A tryptophan, set in a helix just beyond a short loop, stands out at the binding site of this target, an RxLR effector protein from Phytophthora. The binder is a nanobody of 123 residues. All structures here are models, and every effect on binding is an estimate that no experiment has tested.

Target sequence: MWAKNTHVVKSLVDTRKVAKAKKLYTQGASYHAFLKANISPEQLYRALDLERDMRNAMKFDGNWASLHNNPRFMIWRKYDTIWTGVQNKKMGVV

Starting nanobody: QVQLQESGGGLVQAGSSLRLACAATGSIFSDLFLGWYRQAPGKQRGMVAIIVSEPIFNYADSVKGRFTISRDNAKNTVYLQMNSLKPEDTATYYCHAVDPDVPPLNKGKGGYWGQGTQVTVSS

This is the structural model for those sequences.
């Protein structure tokens, strides 16, 4: 029952996948390497510590400009788009 | 351009629940980053909850476990389910939307705001 009380906070995340994503990122790996390792966008979001950046940018007045200039956020955004496209192709969604 | 309209606010007693809704028009809703902010008199407008991608949510510490943000893309609507309301939750609640693919270069600021809906929680 504990997991239901934390669903507003991200549920249990495979920490080994998060650690792998961080390693791939620090190695400068391509997006293909992340796909091959089956890293989800959520795992990459956590590996890049983007929740902190989001909280800081959005705390009072929504400072989208600061996130747009954040290279880690923009890498994550592009990966999320790529991942979604791959998942949609698997499900027959274009 | 995105237009946002909040609804669902009201006066309730502590311990009650409310569900706020925000209808969006103008842009492809499923691509938007969405959020709820609140402002009480004498305080800055502060983040309550944001949704970046479906499993990725951020909540203010003061609302974790009580509030849930969700979206319904078929209705172009974002919701804030507020449970176990406290007098400290009394505020004007604002809907916020950001198109992450629009550069902020010529806007000065990012995102769009609704007009707000009042939530008042009496003890």
């Amino acid at each position: 029952m504990w997991a239901k009380n934390t669903h507003v906070v991200k549920s249990l995340v495979d920490t080994r996948k998060v650690a792998k994503a961080k390693k791939l990122y620090t190695q400068g790996a391509s997006y293909h390497a992340f796909l091959k390792a089956n890293i989800s966008p959520e795992q990459l979001y956590r590996a890049l510590d983007l929740e902190r950046d989001m909280r800081n940018a959005m705390k009072f007045d929504g400072n989208w400009a600061s996130l747009h200039n954040n290279p880690r956020f923009m890498i994550w955004r592009k990966y999320d788009t790529i991942w979604t496209g791959v998942q949609n192709k698997k499900m027959g969604v274009v | 351009q995105v237009q946002l309209q909040e609804s669902g606010g009201g006066l309730v007693q502590a311990g009650s629940s409310l569900r706020l809704a925000c209808a969006a028009t103008g842009s492809i809703f499923s691509d938007l980053f969405l959020g709820w902010y609140r402002q009480a008199p004498g305080k800055q407008r502060g983040m309550v909850a944001i949704i970046v991608s479906e499993p990725i949510f951020n909540y203010a510490d003061s609302v974790k476990g009580r509030f849930t943000i969700s979206r319904d893309n078929a209705k172009n609507t974002v919701y804030l389910q507020m449970n176990s309301l406290k007098p400290e939750d009394t505020a004007t609640y604002y809907c916020h939307a950001v198109d992450p693919d629009v550069p902020p270069l010529n806007k000065g600021k990012g995102g769009y705001w609704g007009q707000g809906t009042q939530v008042t929680v009496s003890s």

Numbering runs sequentially along each chain and follows no antibody scheme. The tryptophan is the target's W64, initially met by the nanobody's CDR1 and CDR3. CDR2 lies across the target's M54 and W76, while framework residues reach its M58 and the loop beginning at F60. Every mutation is in the nanobody, and each trial is made from and compared with the current lead, at first the starting design.

Trial 1. V52->E in CDR2: good idea or bad idea for binding?

Prediction: bad idea; binding drops sharply. V52 rests against the target's M54 and W76, whereas the glutamate variant cannot be docked with confidence. Burying a charge between two hydrophobic side chains is probably too costly.

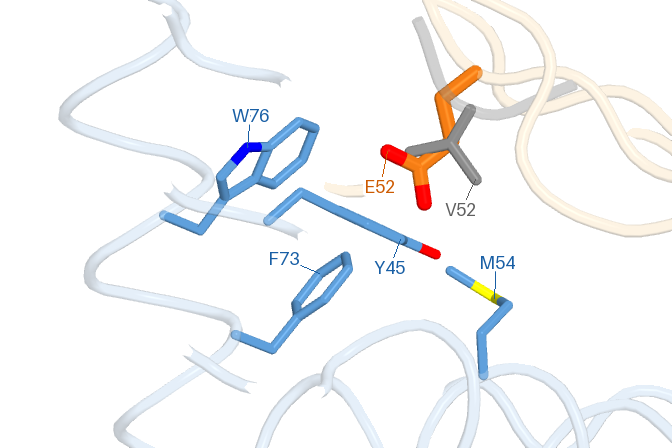
V52->E, laid onto the earlier design's pose near target M54 and W76, with the old side chain gray, the new one orange and target residues blue. Each close-up shows one of several predicted models, with close polar atoms joined by dashes; the discussion ignores those that don't recur across predictions.

Trial 2. Compared with the current lead, does G110->Y in CDR3 improve binding?

Prediction: no, binding is on a par. The glycine only grazes the target's G62, while tyrosine reaches its W64 and H68. The added aromatic contact brings no evident benefit, so G110 stays.

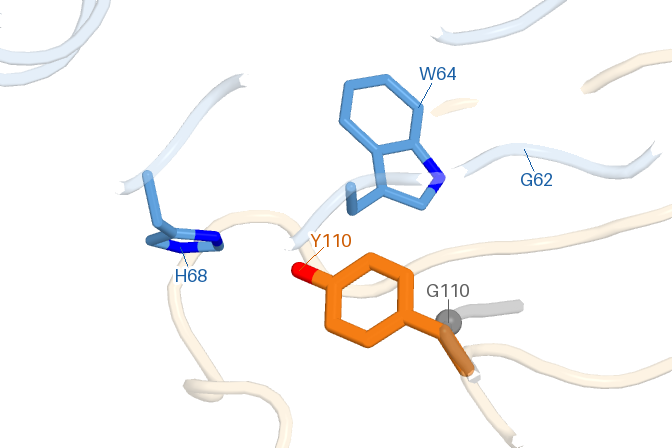
G110->Y with target G62, W64 and H68.

Trial 3. Is the Y59->Q variant, altered in CDR2, a stronger binder?

Prediction: no, it binds about as well. Both residues hydrogen-bond to the target's R55 through their own backbone, which likely explains why the side chain matters little. The nanobody's N58 also gains a hydrogen bond to the backbone of target E51, but the lead is unchanged.

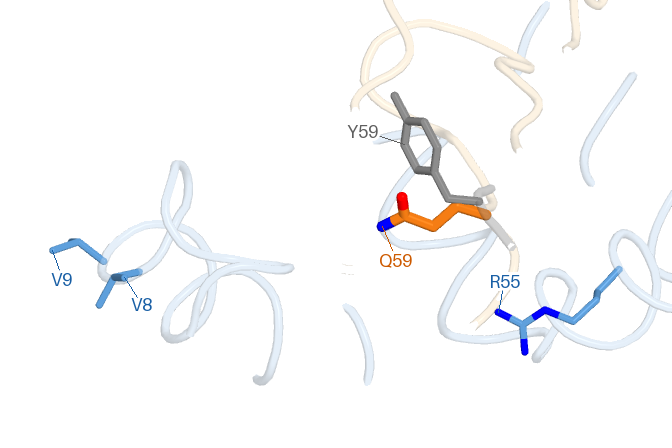
Y59->Q with target V8, V9 and R55.

Trial 4. Is binding enhanced by N58->K in CDR2 together with P100->A in CDR3?

Prediction: no, greatly diminished. In the lead, N58 skims the target's Y45, E51, M54 and R55, and P100 leans on its W64 and R77. The variant has no reliable placement. Lysine may be repelled by R55, or alanine may loosen CDR3, but the two effects cannot be separated.

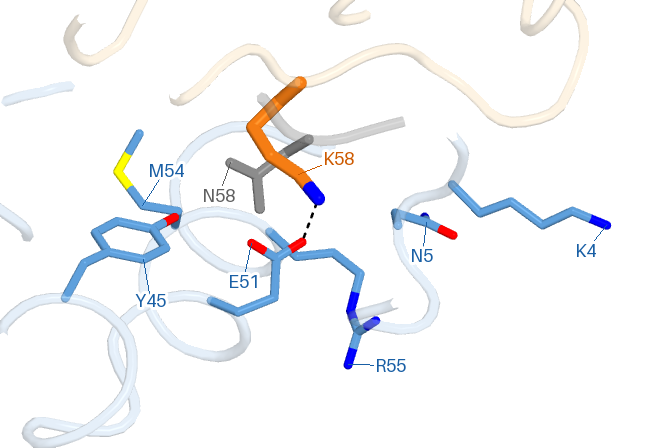
N58->K with target Y45, E51, M54 and R55.

Trial 5. Is G110->N a good move or a bad one for binding?

Prediction: neither, really; binding holds steady. Asparagine trades the glycine's faint contact with target G62 for one with W64. Since tyrosine fares similarly, this position seems tolerant but unrewarding.

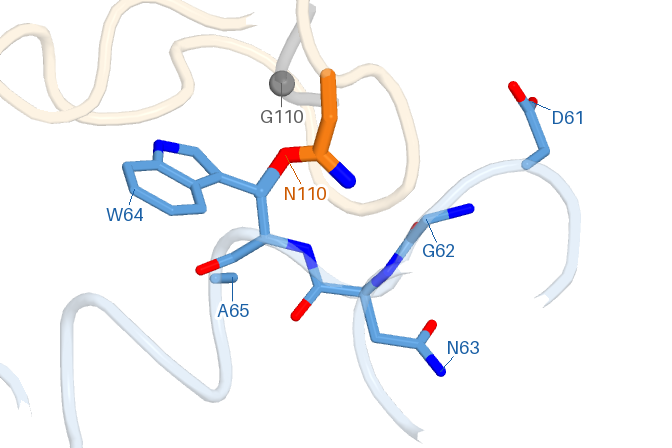
G110->N with target G62, N63 and W64.

Trial 6. Does F33->V in CDR1 improve binding over the current lead?

Prediction: no, the two are level. Phenylalanine touches the target's W64 and F73, and valine holds no lasting contact. Meanwhile the nanobody's N58 gains contact with target M54 and a hydrogen bond to the E51 backbone. The ring appears dispensable, though the lead keeps it.

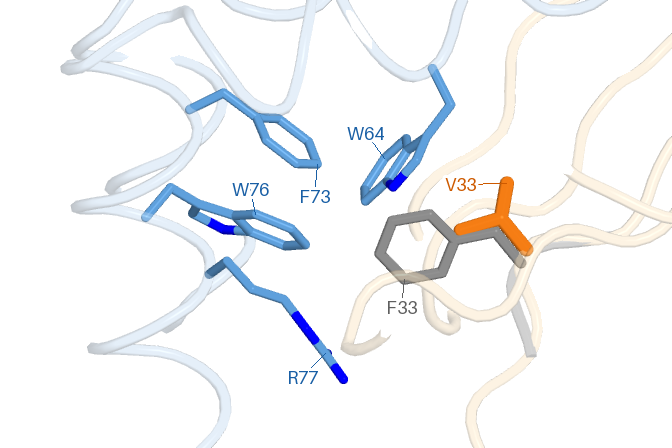
F33->V with target W64, F73, W76 and R77.

Trial 7. Does P55->G in CDR2 make a stronger binder?

Prediction: yes, stronger. Proline sits against the target's E42, which glycine hardly reaches, so the contacts do not explain the gain. A more flexible backbone may let CDR2 settle better. P55->G enters the lead.

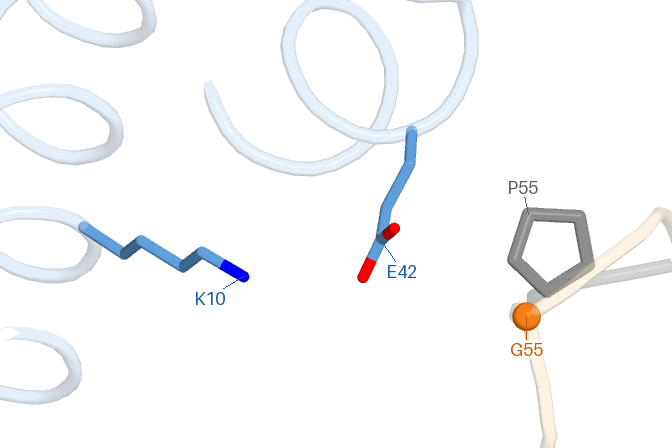
P55->G with target K10 and E42.

Trial 8. Does P100->Y in CDR3 enhance binding?

Prediction: no, it diminishes binding. Tyrosine keeps the proline's contact with target W64 and its backbone hydrogen bond to H68, and lies against H68 and F73 while giving up R77. The nanobody's P103 loses target H68, and its V52 gains target Y45. The ring may rearrange this version of CDR3 at a net cost.

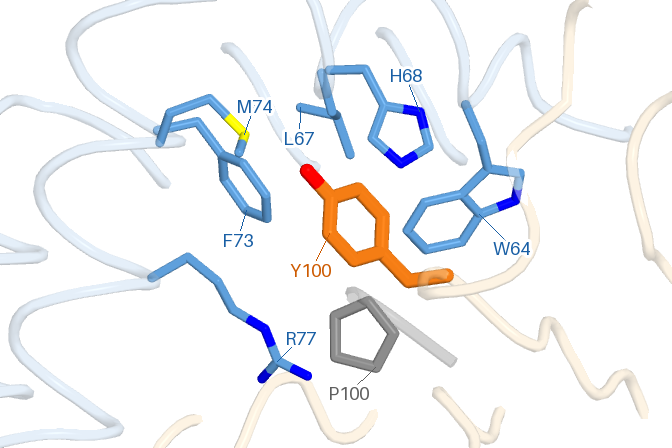
P100->Y with target W64, H68, F73 and R77.

Trial 9. S53->T in CDR2 with P100->Y: good or bad for binding?

Prediction: bad; binding drops. The lead has S53 against the target's W76 and P100 against its W64 and R77, but the variant's position on the target is uncertain. P100->Y is already unfavorable on this lead, so the threonine's share is unclear.

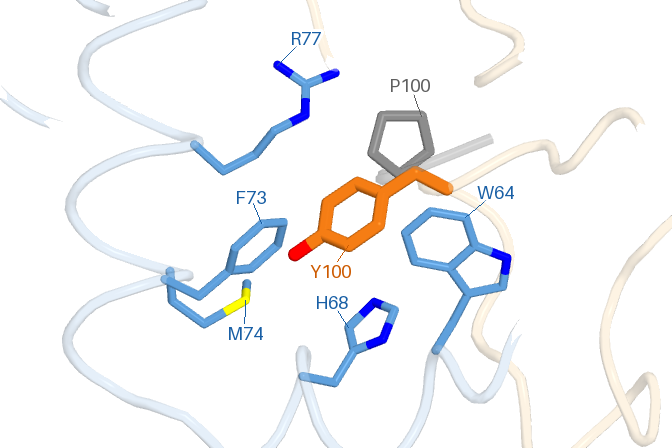
P100->Y with target W64, H68, F73 and R77.

Trial 10. Relative to the current lead, has binding improved with S53->P?

Prediction: no, it has declined steeply. Serine lies beside the target's W76, and with proline no dependable complex emerges. Proline removes the hydroxyl and backbone NH and constrains the loop, any of which could upset the fit.

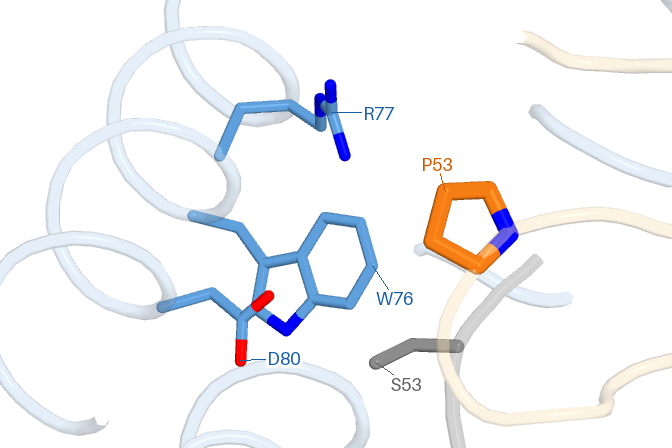
S53->P with target W76, R77 and D80.

Trial 11. Is the N58->L variant a stronger binder?

Prediction: yes, it binds more strongly. In the current lead, asparagine hydrogen-bonds to the backbone of target E51. Leucine instead nestles against E51 and M54, while the nanobody's I50 loses touch with M54. Covering the methionine and the glutamate's nonpolar stem seems worth more than the hydrogen bond. N58->L is carried forward.

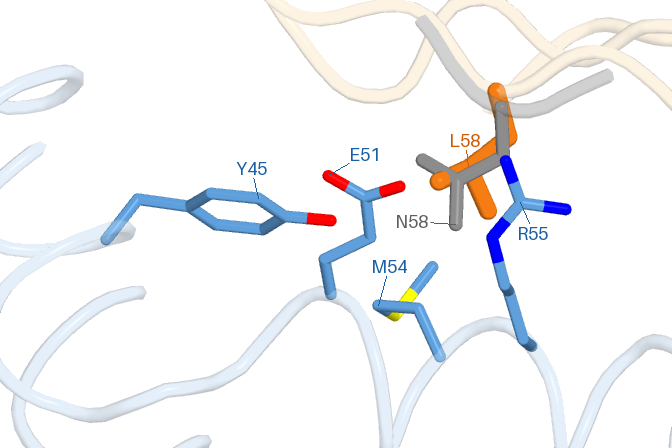
N58->L with target Y45, E51, M54 and R55.

Trial 12. Is binding enhanced by I50->N and L58->Q, both in CDR2?

Prediction: no, much diminished. Asparagine nearly loses the isoleucine's contact with target M58. Glutamine retains the leucine's partners, target E51 and M54, adding R55 and hydrogen bonds to E51. Elsewhere, the nanobody's F33 gains target W76, but its R45 loses a salt bridge to target D61. Two polar replacements probably suit the methionine-rich surface poorly, though neither can be blamed alone.

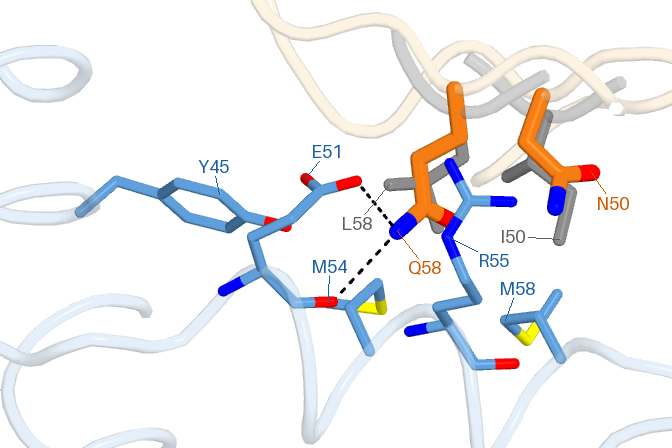
L58->Q and I50->N with target E51, M54, R55 and M58.

Trial 13. F33->K with P100->Y: good idea or bad idea?

Prediction: good idea; affinity rises. Lysine gives up the phenylalanine's contacts, now target M54 and F73, and finds no regular partner. Tyrosine keeps the proline's contacts with target W64 and R77, adding F73 and a backbone hydrogen bond to H68. The nanobody's Y37 also gains target D61.

Removing one ring may make room for the other, which would explain the different result in trial 8. However, the lead has also acquired L58 since then, so neither mutation earns sole credit. Both are kept.

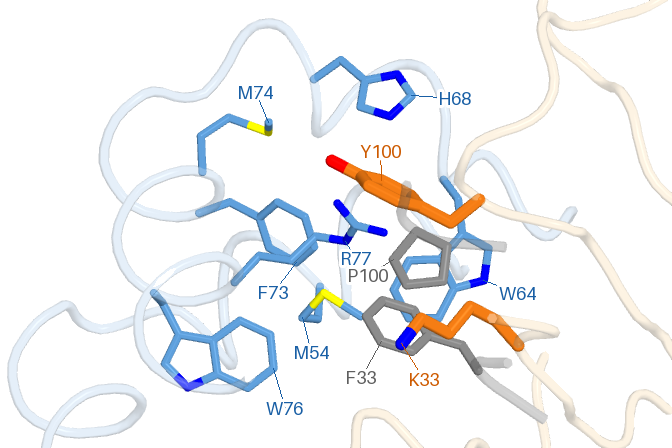
P100->Y and F33->K with target M54, W64, H68, F73 and R77.

Trial 14. Against the current lead, does S53->T alone improve binding?

Prediction: no, binding declines markedly. Serine now touches the target's W76 and hydrogen-bonds to its D80. Threonine preserves both interactions and presses on D80 too, so no lost contact accounts for the fall. Its extra methyl may strain a tight spot.

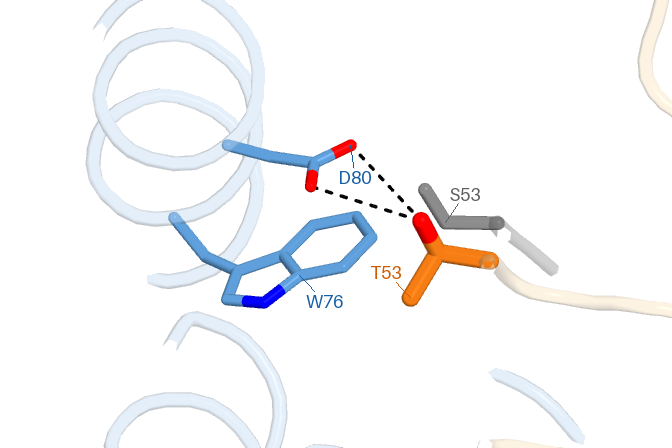
S53->T with target W76 and D80.

Trial 15. Does P103->T in CDR3 give a stronger binder?

Prediction: yes, a stronger one. Neither residue stays in contact with the target. However, the nanobody's H96 now meets target D61 and hydrogen-bonds to the G62 backbone, and its V98 also reaches G62. Releasing the proline probably helps indirectly, letting CDR3 approach the target's loop. P103->T joins the lead.

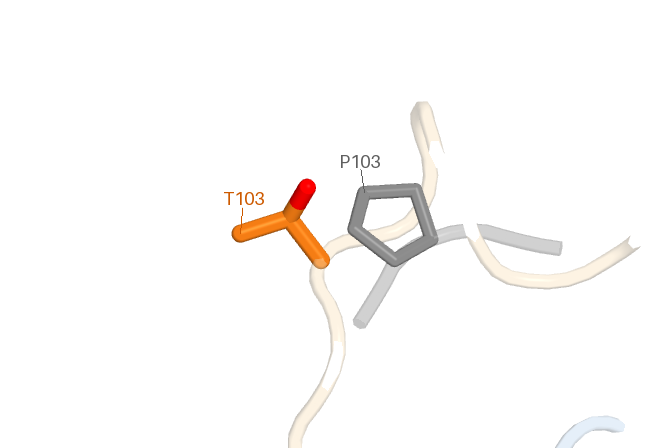
P103->T, with no target residue close enough to be drawn.

Trial 16. Is binding enhanced by V52->A in CDR2 with V98->I in CDR3?

Prediction: no, severely diminished. Alanine scarcely reaches the valine's partners, target M54 and W76. Isoleucine keeps target W64 but exchanges G62 for M58. The nanobody's Y100 and P104 gain contacts, while K33 and M47 lose some and Y37 loses a hydrogen bond to the backbone of target D61. A gap at position 52 is a plausible cause, though V98->I may contribute.

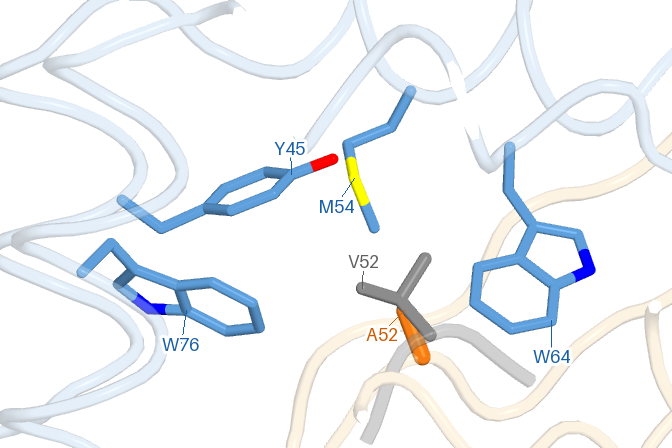
V52->A with target Y45, M54, W64 and W76.

Trial 17. Is Y100->Q good or bad for binding?

Prediction: neither; binding holds steady. Tyrosine lies against the target's W64, H68 and R77 and hydrogen-bonds to the latter two, none of which glutamine maintains. The nanobody's D61 gains a salt bridge to target R55, while its S53 loses the bond to target D80. The ring seems less important than its contacts suggest, but Y100 remains.

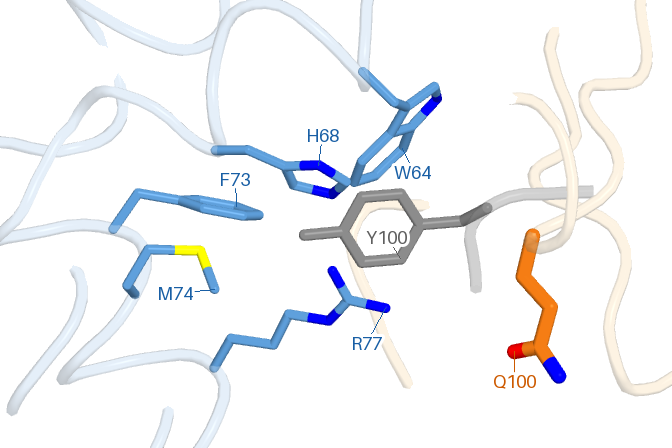
Y100->Q with target W64, H68 and R77.

Trial 18. Does K33->W improve binding compared with the current lead?

Prediction: no, binding falls a long way. Lysine by now touches the target's W64, and tryptophan adds M54 and F73. Yet the nanobody's M47 and L58 both lose target M58, and its H96 loses target D61. The bulky ring apparently gains local contact by unseating other parts of the interface.

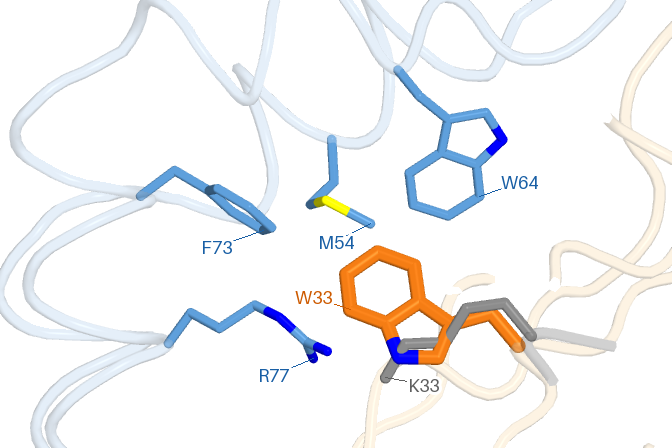
K33->W with target M54, W64 and F73.

Trial 19. Is a variant with I50->W and S53->I a stronger binder?

Prediction: no, it is weaker. Tryptophan touches target M58, as the isoleucine does. At position 53, isoleucine keeps target W76 and adds P41 but cannot form the serine's hydrogen bond to D80. The nanobody's K33, M47 and I56 lose target W64, M58 and W76, respectively. Added bulk may crowd CDR2, with the share of each mutation unresolved.

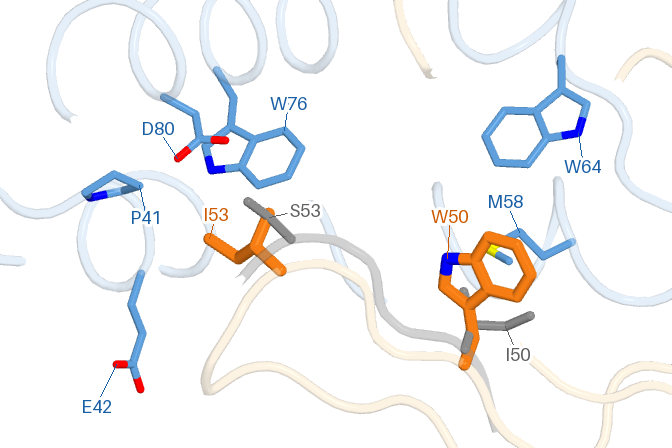
S53->I and I50->W with target P41, M58, W76 and D80.

The best design overall is the lead from trial 15, carrying F33->K, P55->G, N58->L, P100->Y and P103->T. It is predicted to bind far better than the starting nanobody, and its interface is modeled with confidence.

Final nanobody: QVQLQESGGGLVQAGSSLRLACAATGSIFSDLKLGWYRQAPGKQRGMVAIIVSEGIFLYADSVKGRFTISRDNAKNTVYLQMNSLKPEDTATYYCHAVDYDVTPLNKGKGGYWGQGTQVTVSS

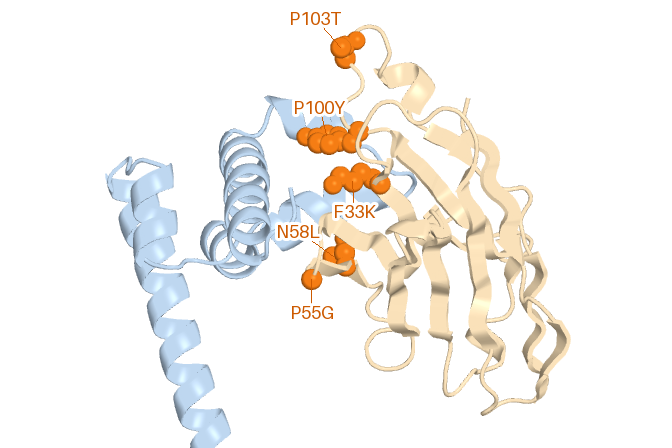
The whole final complex, with the target pale blue, the nanobody pale orange and side chains that differ from the start as orange spheres.

Against this target, the predictions favor medium-sized hydrophobic side chains in CDR2. The nanobody's I50, V52, I56 and L58 together cover the target's M54, M58, Y45 and W76. Position 53 does best as serine, small enough to sit by target W76 while hydrogen-bonding to D80.

The nanobody's Y37, Q44, M47, H96 and W113 hold the target's stretch from M58 to G62, partly through backbone hydrogen bonds. Its K33, V98 and Y100 surround target W64, and its D101 supplies a negative charge for target R77. Several of these positions are never varied, so their roles rest on modeled contacts alone. Glycine at 55 and threonine at 103 are preferred to proline, probably for loop shape, while the substitutions at 59 and 110, and glutamine in place of Y100, change little.

The predictions argue against glutamate at 52, proline or threonine at 53, tryptophan at 33, and making 50 and 58 polar together. Tyrosine at 100 is favored only in designs that also have lysine at 33 and leucine at 58. Extra contacts are worth pursuing only when the rest of the interface stays seated.